# A helical minibinder for a polymer-forming protein from Thermogladius

The target was a polymer-forming cytoskeletal protein from Thermogladius, or possibly one domain of it. Its site was a broad surface built mostly from beta strands, rich in aliphatic and aromatic side chains, with several lysines among them.

Target sequence: MITFGTRVFENVKNKEVVHFGKFKIRGLCVADTVLLYGSGSGDWVVGDTCLILAAGKLVRLSRLDCVKAFLLGLKGKVVVDAVSAELVFLKKAVVGNLRAETAIFGQETLVGFVQSRQAVFLDPHVWFKNEPSINVVEYRYSVTG

The binder was a 70-residue miniprotein that met this surface with two helices and the loop preceding them.

Starting binder sequence: NPPKSAKSLRGPFLSDDDLVTEEEAKREVKELQESLEAILSITKDPKAAREIRRILTLVMVGIISDAALQ

This is the structural model for those sequences.
């Protein structure tokens, strides 16, 4: 399912949910692949692969449960109250509670609480409001000599 | 030092128009592609790489279509 423009989704279930533009997700959005490009808000997104791109001012989600989650602020920022994943990538994003097996942190990212087995830092501009719970940490900055 | 303990490291607050021009879309695609390439170097899973490239292609088409509609 590929959609454009301003749209409200209410308890949507599909193989794929792909939206370009403004959106509001009421209740549950369940898909194998979720792609949201633009701006909007949502209650709960569940998927296997989720790509959330804030091309407008803001994408705000209350809860995101995905196997592989990619949260990228482009023009705006991505704000999610709670994220649970096996793999999560964050860039220009704000997450309240993060639980992951592997978390990859890009630039300008703020997390309230994190609990993960592994973290990879691609940029030093990453903040934690509380002491992170991470077993293994790796640093890979793109500006190497 | 890990950034978790960094005192007052702050990114800029950006408040921009929701409109996306063709030039902005091109920059966004390039930024997205660079981010996904970094992720792929970490995952090292050929199936994941293929799925991510498919999704990237879908995003590129959608971004170009959205910019044209603006």

All the structures and outcomes here came from computational prediction rather than measurement, and real binding may differ. Each variant was compared with the parent sequence, meaning the best design up to that point.

## The leading loop and the second helix

The first variant changed D to E at position 16, where the binder's aspartate only grazed the target's K57. Computed binding stayed about the same, and the change was not kept. The glutamate found no lasting partner, although the binder shifted and its neighboring D17 formed a salt bridge with K57.

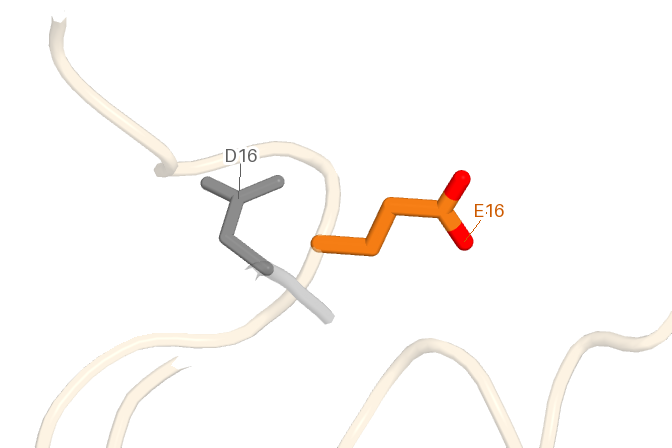
D to E at position 16, with the old binder overlaid on the new pose, the old side chain gray and the new one orange; target residues, blue in other close-ups, are too distant to appear. Only one of the repeated predictions is pictured each time, with dashes for its possible hydrogen bonds; a bond that most other predictions lack is treated as absent in the text.

Near the end of the second helix came D to Y at position 66, replacing an aspartate with no steady hold on the target. The modelled interaction got much stronger, and this variant became the parent sequence. The tyrosine lay against the target's F4, F20, G21 and Y37, and the pose shifted, with binder V20 and E28 also resting on Y37. An aromatic ring probably suited this aromatic patch because it could cover nonpolar surface that a short, charged side chain could not.

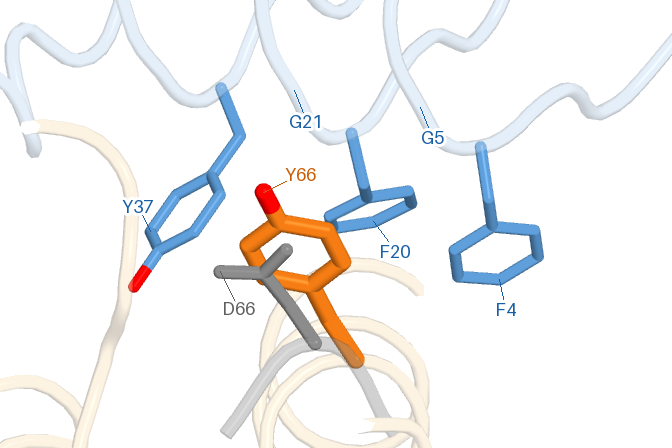
D to Y at position 66, with target F4, G5, F20, G21 and Y37.

In the same helix, R to Y at position 54 replaced an arginine that formed a salt bridge with target E16. The calculation was indifferent, so the arginine stayed. The tyrosine made no consistent contact, which suggested that the lost salt bridge had contributed little.

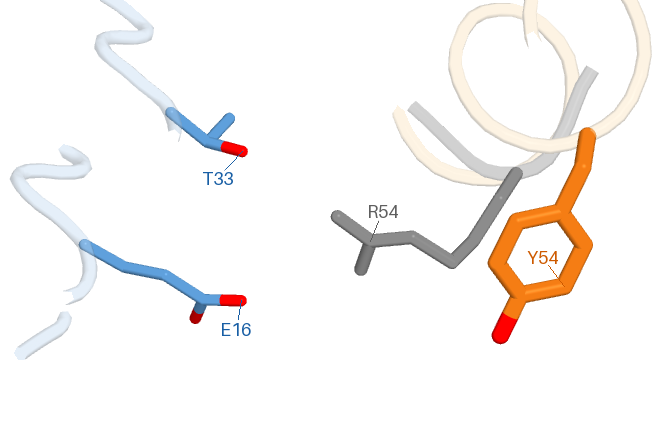
R to Y at position 54, with target E16 and T33.

## The first helix and the turn beyond it

The change of S to A at position 41 removed a serine that hydrogen-bonded to target R140. It was expected neither to help nor to hurt and was set aside. Alanine only brushed R140. The bond may have been worth little, as is common where water can take its place.

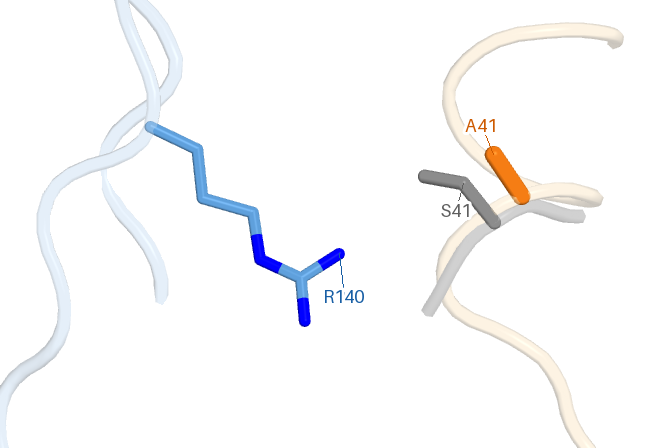
S to A at position 41, with target R140.

Next was L to H at position 32, where the leucine rested against target L53. Computed binding went down sharply, and the leucine was retained. Histidine met the target's L72, L74 and K91 instead, and the contacts of the binder's leading loop were rearranged. A polar ring was probably a poor substitute in a spot lined with leucines.

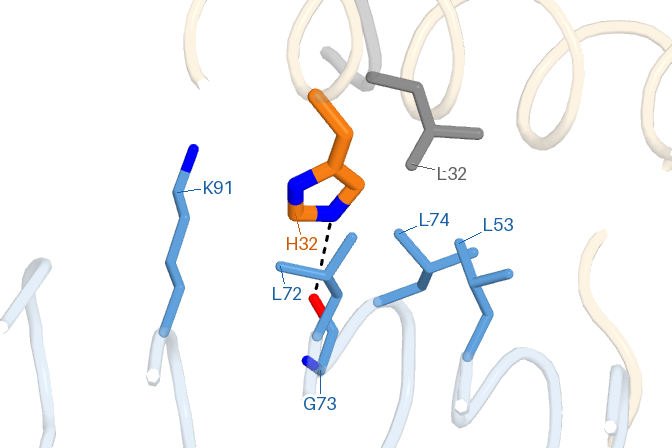
L to H at position 32, with target L53, L72, G73, L74 and K91.

One residue earlier, E to Y at position 31 replaced a glutamate that paired with the charge of target K91. This variant was expected to be a much weaker binder and was dropped. The tyrosine leaned on K91 and hydrogen-bonded to target Q107, but the salt bridge was gone, as were bonds from the leading loop to target S39 and K75. The new contacts apparently could not repay those losses.

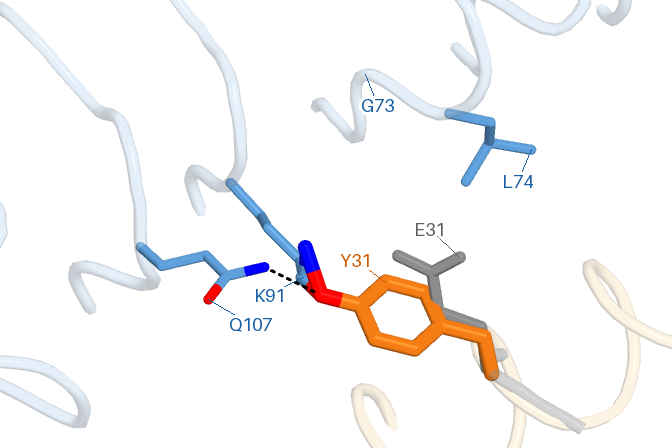
E to Y at position 31, with target G73, L74, K91 and Q107.

In the turn between the helices, T to V at position 43 altered a residue in faint contact with target L87. The change was expected to help, and it joined Y66 in the parent sequence. Valine touched L87 just as lightly, so its own contacts did not explain the gain. Elsewhere, binder I52 reached target K68 and binder V59 reached target L53, while Y66 left target G21. Exchanging a hydroxyl for a methyl may have adjusted how the helices sat.

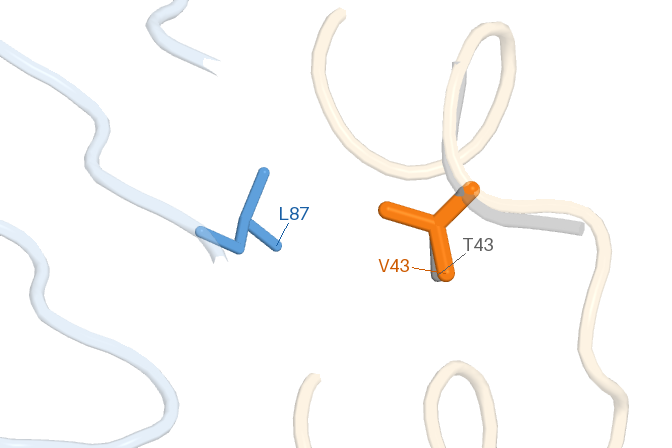
T to V at position 43, with target L87.

## The middle of the second helix

Then came V to A at position 59, where the valine sat among the target's F20, L35, L51 and L53. Computed binding went up by a large margin, and the alanine was carried forward. It touched only L35, but binder I55, L58 and Y66 gained contacts with target C50, V18 and G21, respectively. The likely explanation was that a smaller side chain let the whole helix settle against the strands. Alanine's greater preference for helices may also have contributed.

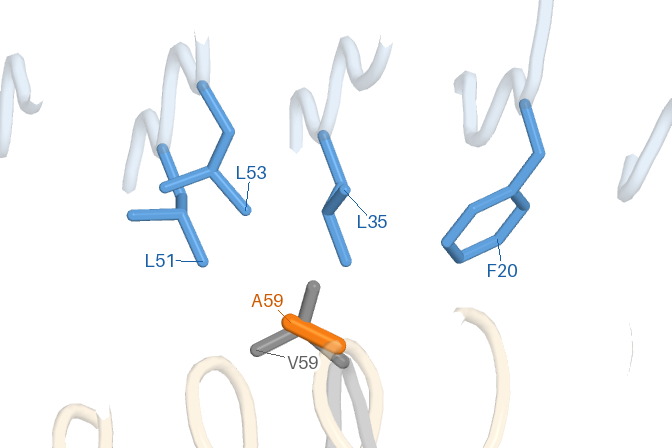
V to A at position 59, with target F20, L35, L51 and L53.

## The leading loop and the surroundings of target Y37

Back in the loop, P to E at position 12 replaced a proline that had no regular partner on the target. The modelled interaction was essentially unchanged, and the parent sequence stood. The glutamate found no partner either.

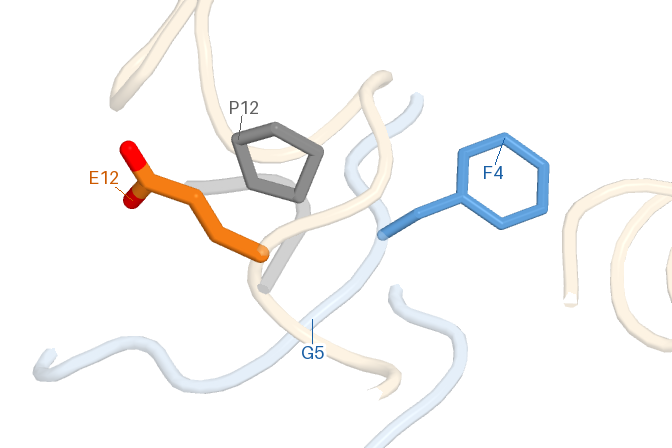
P to E at position 12, with target F4 and G5.

The change of D to P at position 17 involved an aspartate lying against target K57. Computed binding held level, and the change was not adopted. Proline kept that contact and added a backbone hydrogen bond to target K75, so a negative charge seemed dispensable here.

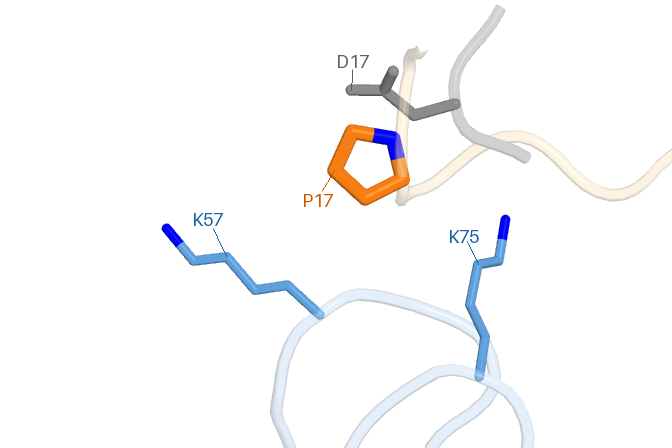
D to P at position 17, with target K57 and K75 and the old binder overlaid on the new pose.

In the first helix, E to D at position 28 shortened a side chain that hydrogen-bonded to target Y37 and touched both Y37 and L74. The calculation had no real preference, so the glutamate remained. Aspartate preserved the same interactions, suggesting that either length could reach.

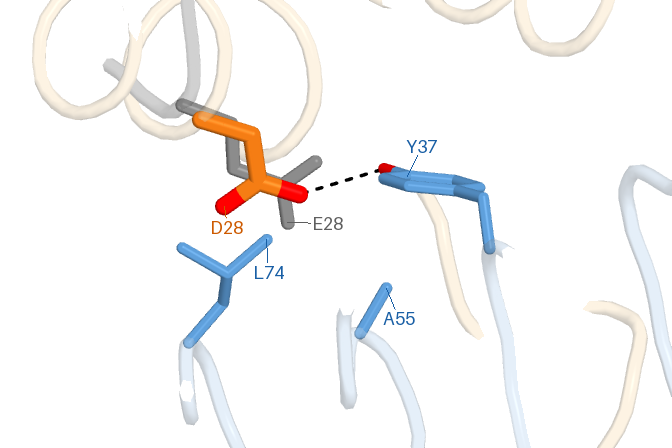
E to D at position 28, with target Y37, A55 and L74.

Another variant changed P to F at position 12, the loop proline without a steady contact. It was expected to bind about as well as the parent sequence and went no further. Even a large aromatic ring gained no lasting hold on the target from there.

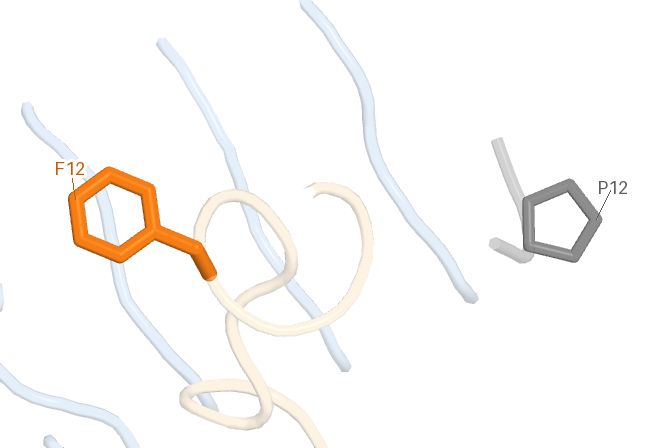
P to F at position 12, with the old binder overlaid on the new pose and no target residue near enough to draw.

On the second helix, I to Q at position 63 replaced an isoleucine that pressed against target Y37. This was strongly disfavored by the calculation and was discarded. Glutamine still touched Y37 and even hydrogen-bonded to it, but binder V20 and E28 no longer lay against that ring, and binder E31 lost its salt bridge to target K91. The nonpolar isoleucine had probably supported a cluster around Y37 that an amide could not maintain.

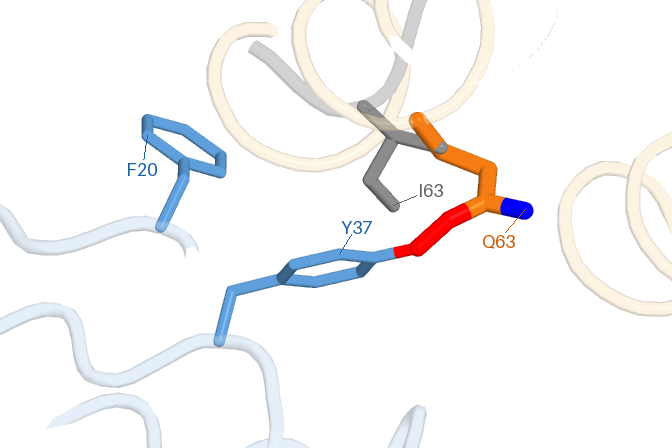
I to Q at position 63, with target F20 and Y37.

With P to Q at position 12, the unengaged proline gave way to a neutral polar residue. Computed binding hardly moved, and the proline stayed. Like glutamate and phenylalanine, glutamine made no stable contact, presumably because this position lay outside the working interface.

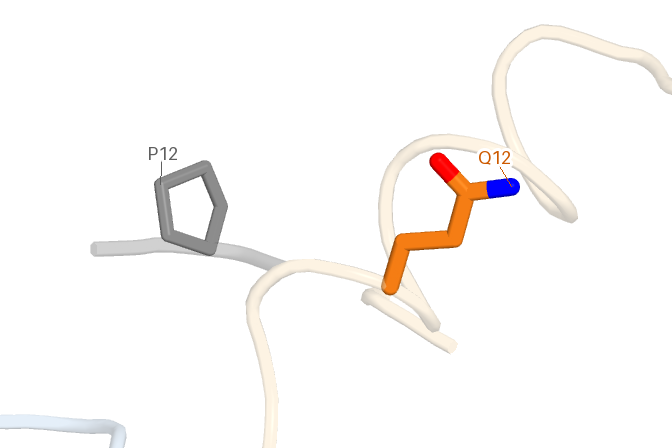
P to Q at position 12, with the old binder overlaid on the new pose and no target residue within drawing range.

## The contact face of the second helix

The change of L to M at position 56 replaced a leucine in contact with target L51. It was neutral in the calculation and was not retained. Methionine reached target F70 as well as L51, but the extra contact appeared to add little.

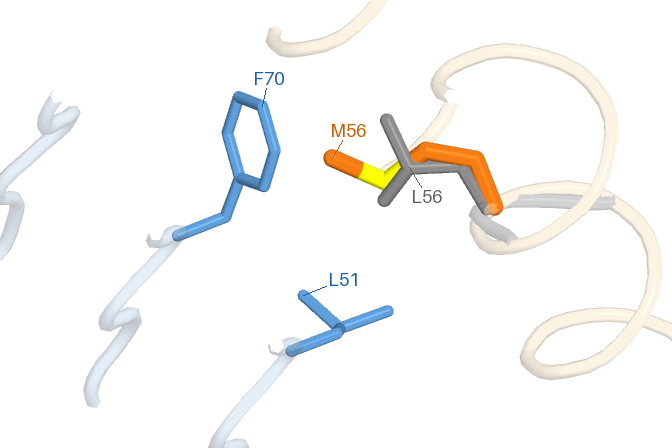
L to M at position 56, with target L51 and F70.

The same leucine beside target L51 was then changed from L to F at position 56. The modelled interaction was again about as strong as before, leaving the parent sequence in place. Phenylalanine also touched target L51 and F70, so this position seemed to accept nonpolar side chains of several shapes.

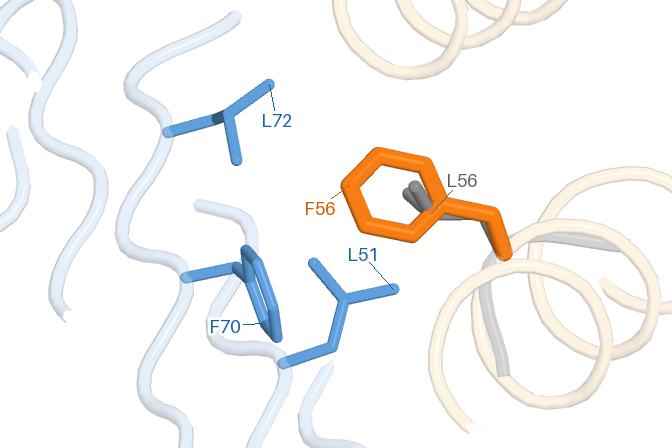
L to F at position 56, with target L51, F70 and L72.

Farther along, G to F at position 62 put a ring where glycine had only skimmed the target's F4 and F20. The change was expected to hurt and was left out. Phenylalanine contacted target I2, F4 and F20, yet binder L58 and A59 lost their contacts with target V18 and L35, and binder D18 no longer rested on target K22. The added bulk may have propped the helix away from the strands.

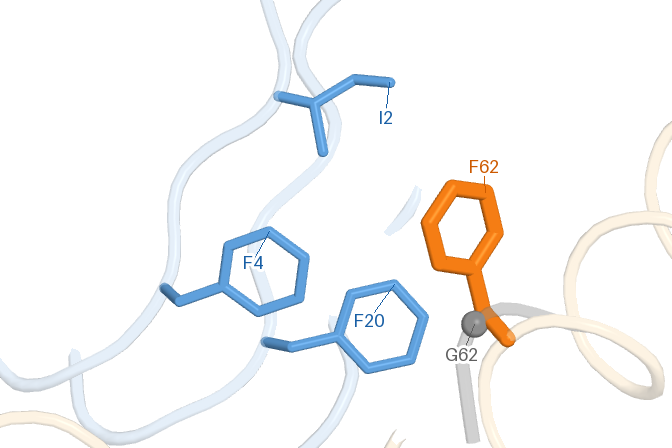
G to F at position 62, with target I2, F4 and F20.

## The interface as a whole

The best design combined D to Y at position 66, T to V at position 43 and V to A at position 59. It was expected to be a much stronger binder than the starting sequence, and its interface was predicted with confidence.

Final binder sequence: NPPKSAKSLRGPFLSDDDLVTEEEAKREVKELQESLEAILSIVKDPKAAREIRRILTLAMVGIISYAALQ

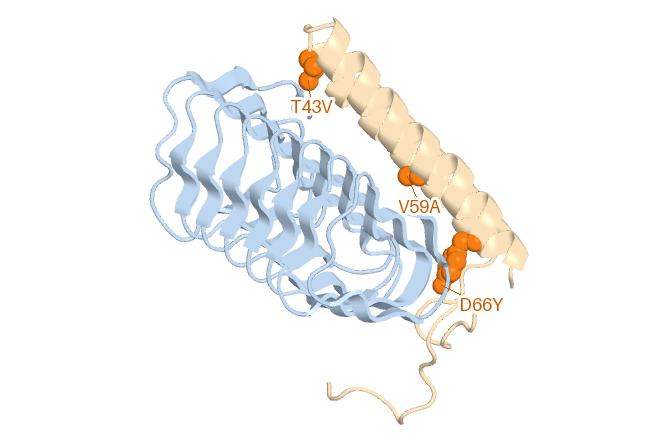
The whole final complex, with the target pale blue, the binder pale orange and the side chains that differ from the start shown as orange spheres.

Overall, the predictions favored a close, largely nonpolar fit along the target's strands. On the binder, that meant an aromatic ring at position 66 for target F4, F20 and Y37, nonpolar side chains at 32 and 63 for target L53 and Y37, and an acidic residue at 31 for target K91. It also meant small residues at 59 and 62, and valine over threonine at 43. Binder I39, I42, I52, I55 and L58 supplied further nonpolar contact, although no variant tested them.

Binder positions 12, 16, 17, 28, 41, 54 and 56 tolerated the changes tried without a computed gain. The predictions argued against polar replacements at 32 and 63, against trading the charge at 31 for a ring, and against bulk at 59 and 62. They favored side chains that let their neighbors fit the target, even when another residue would have touched more of it.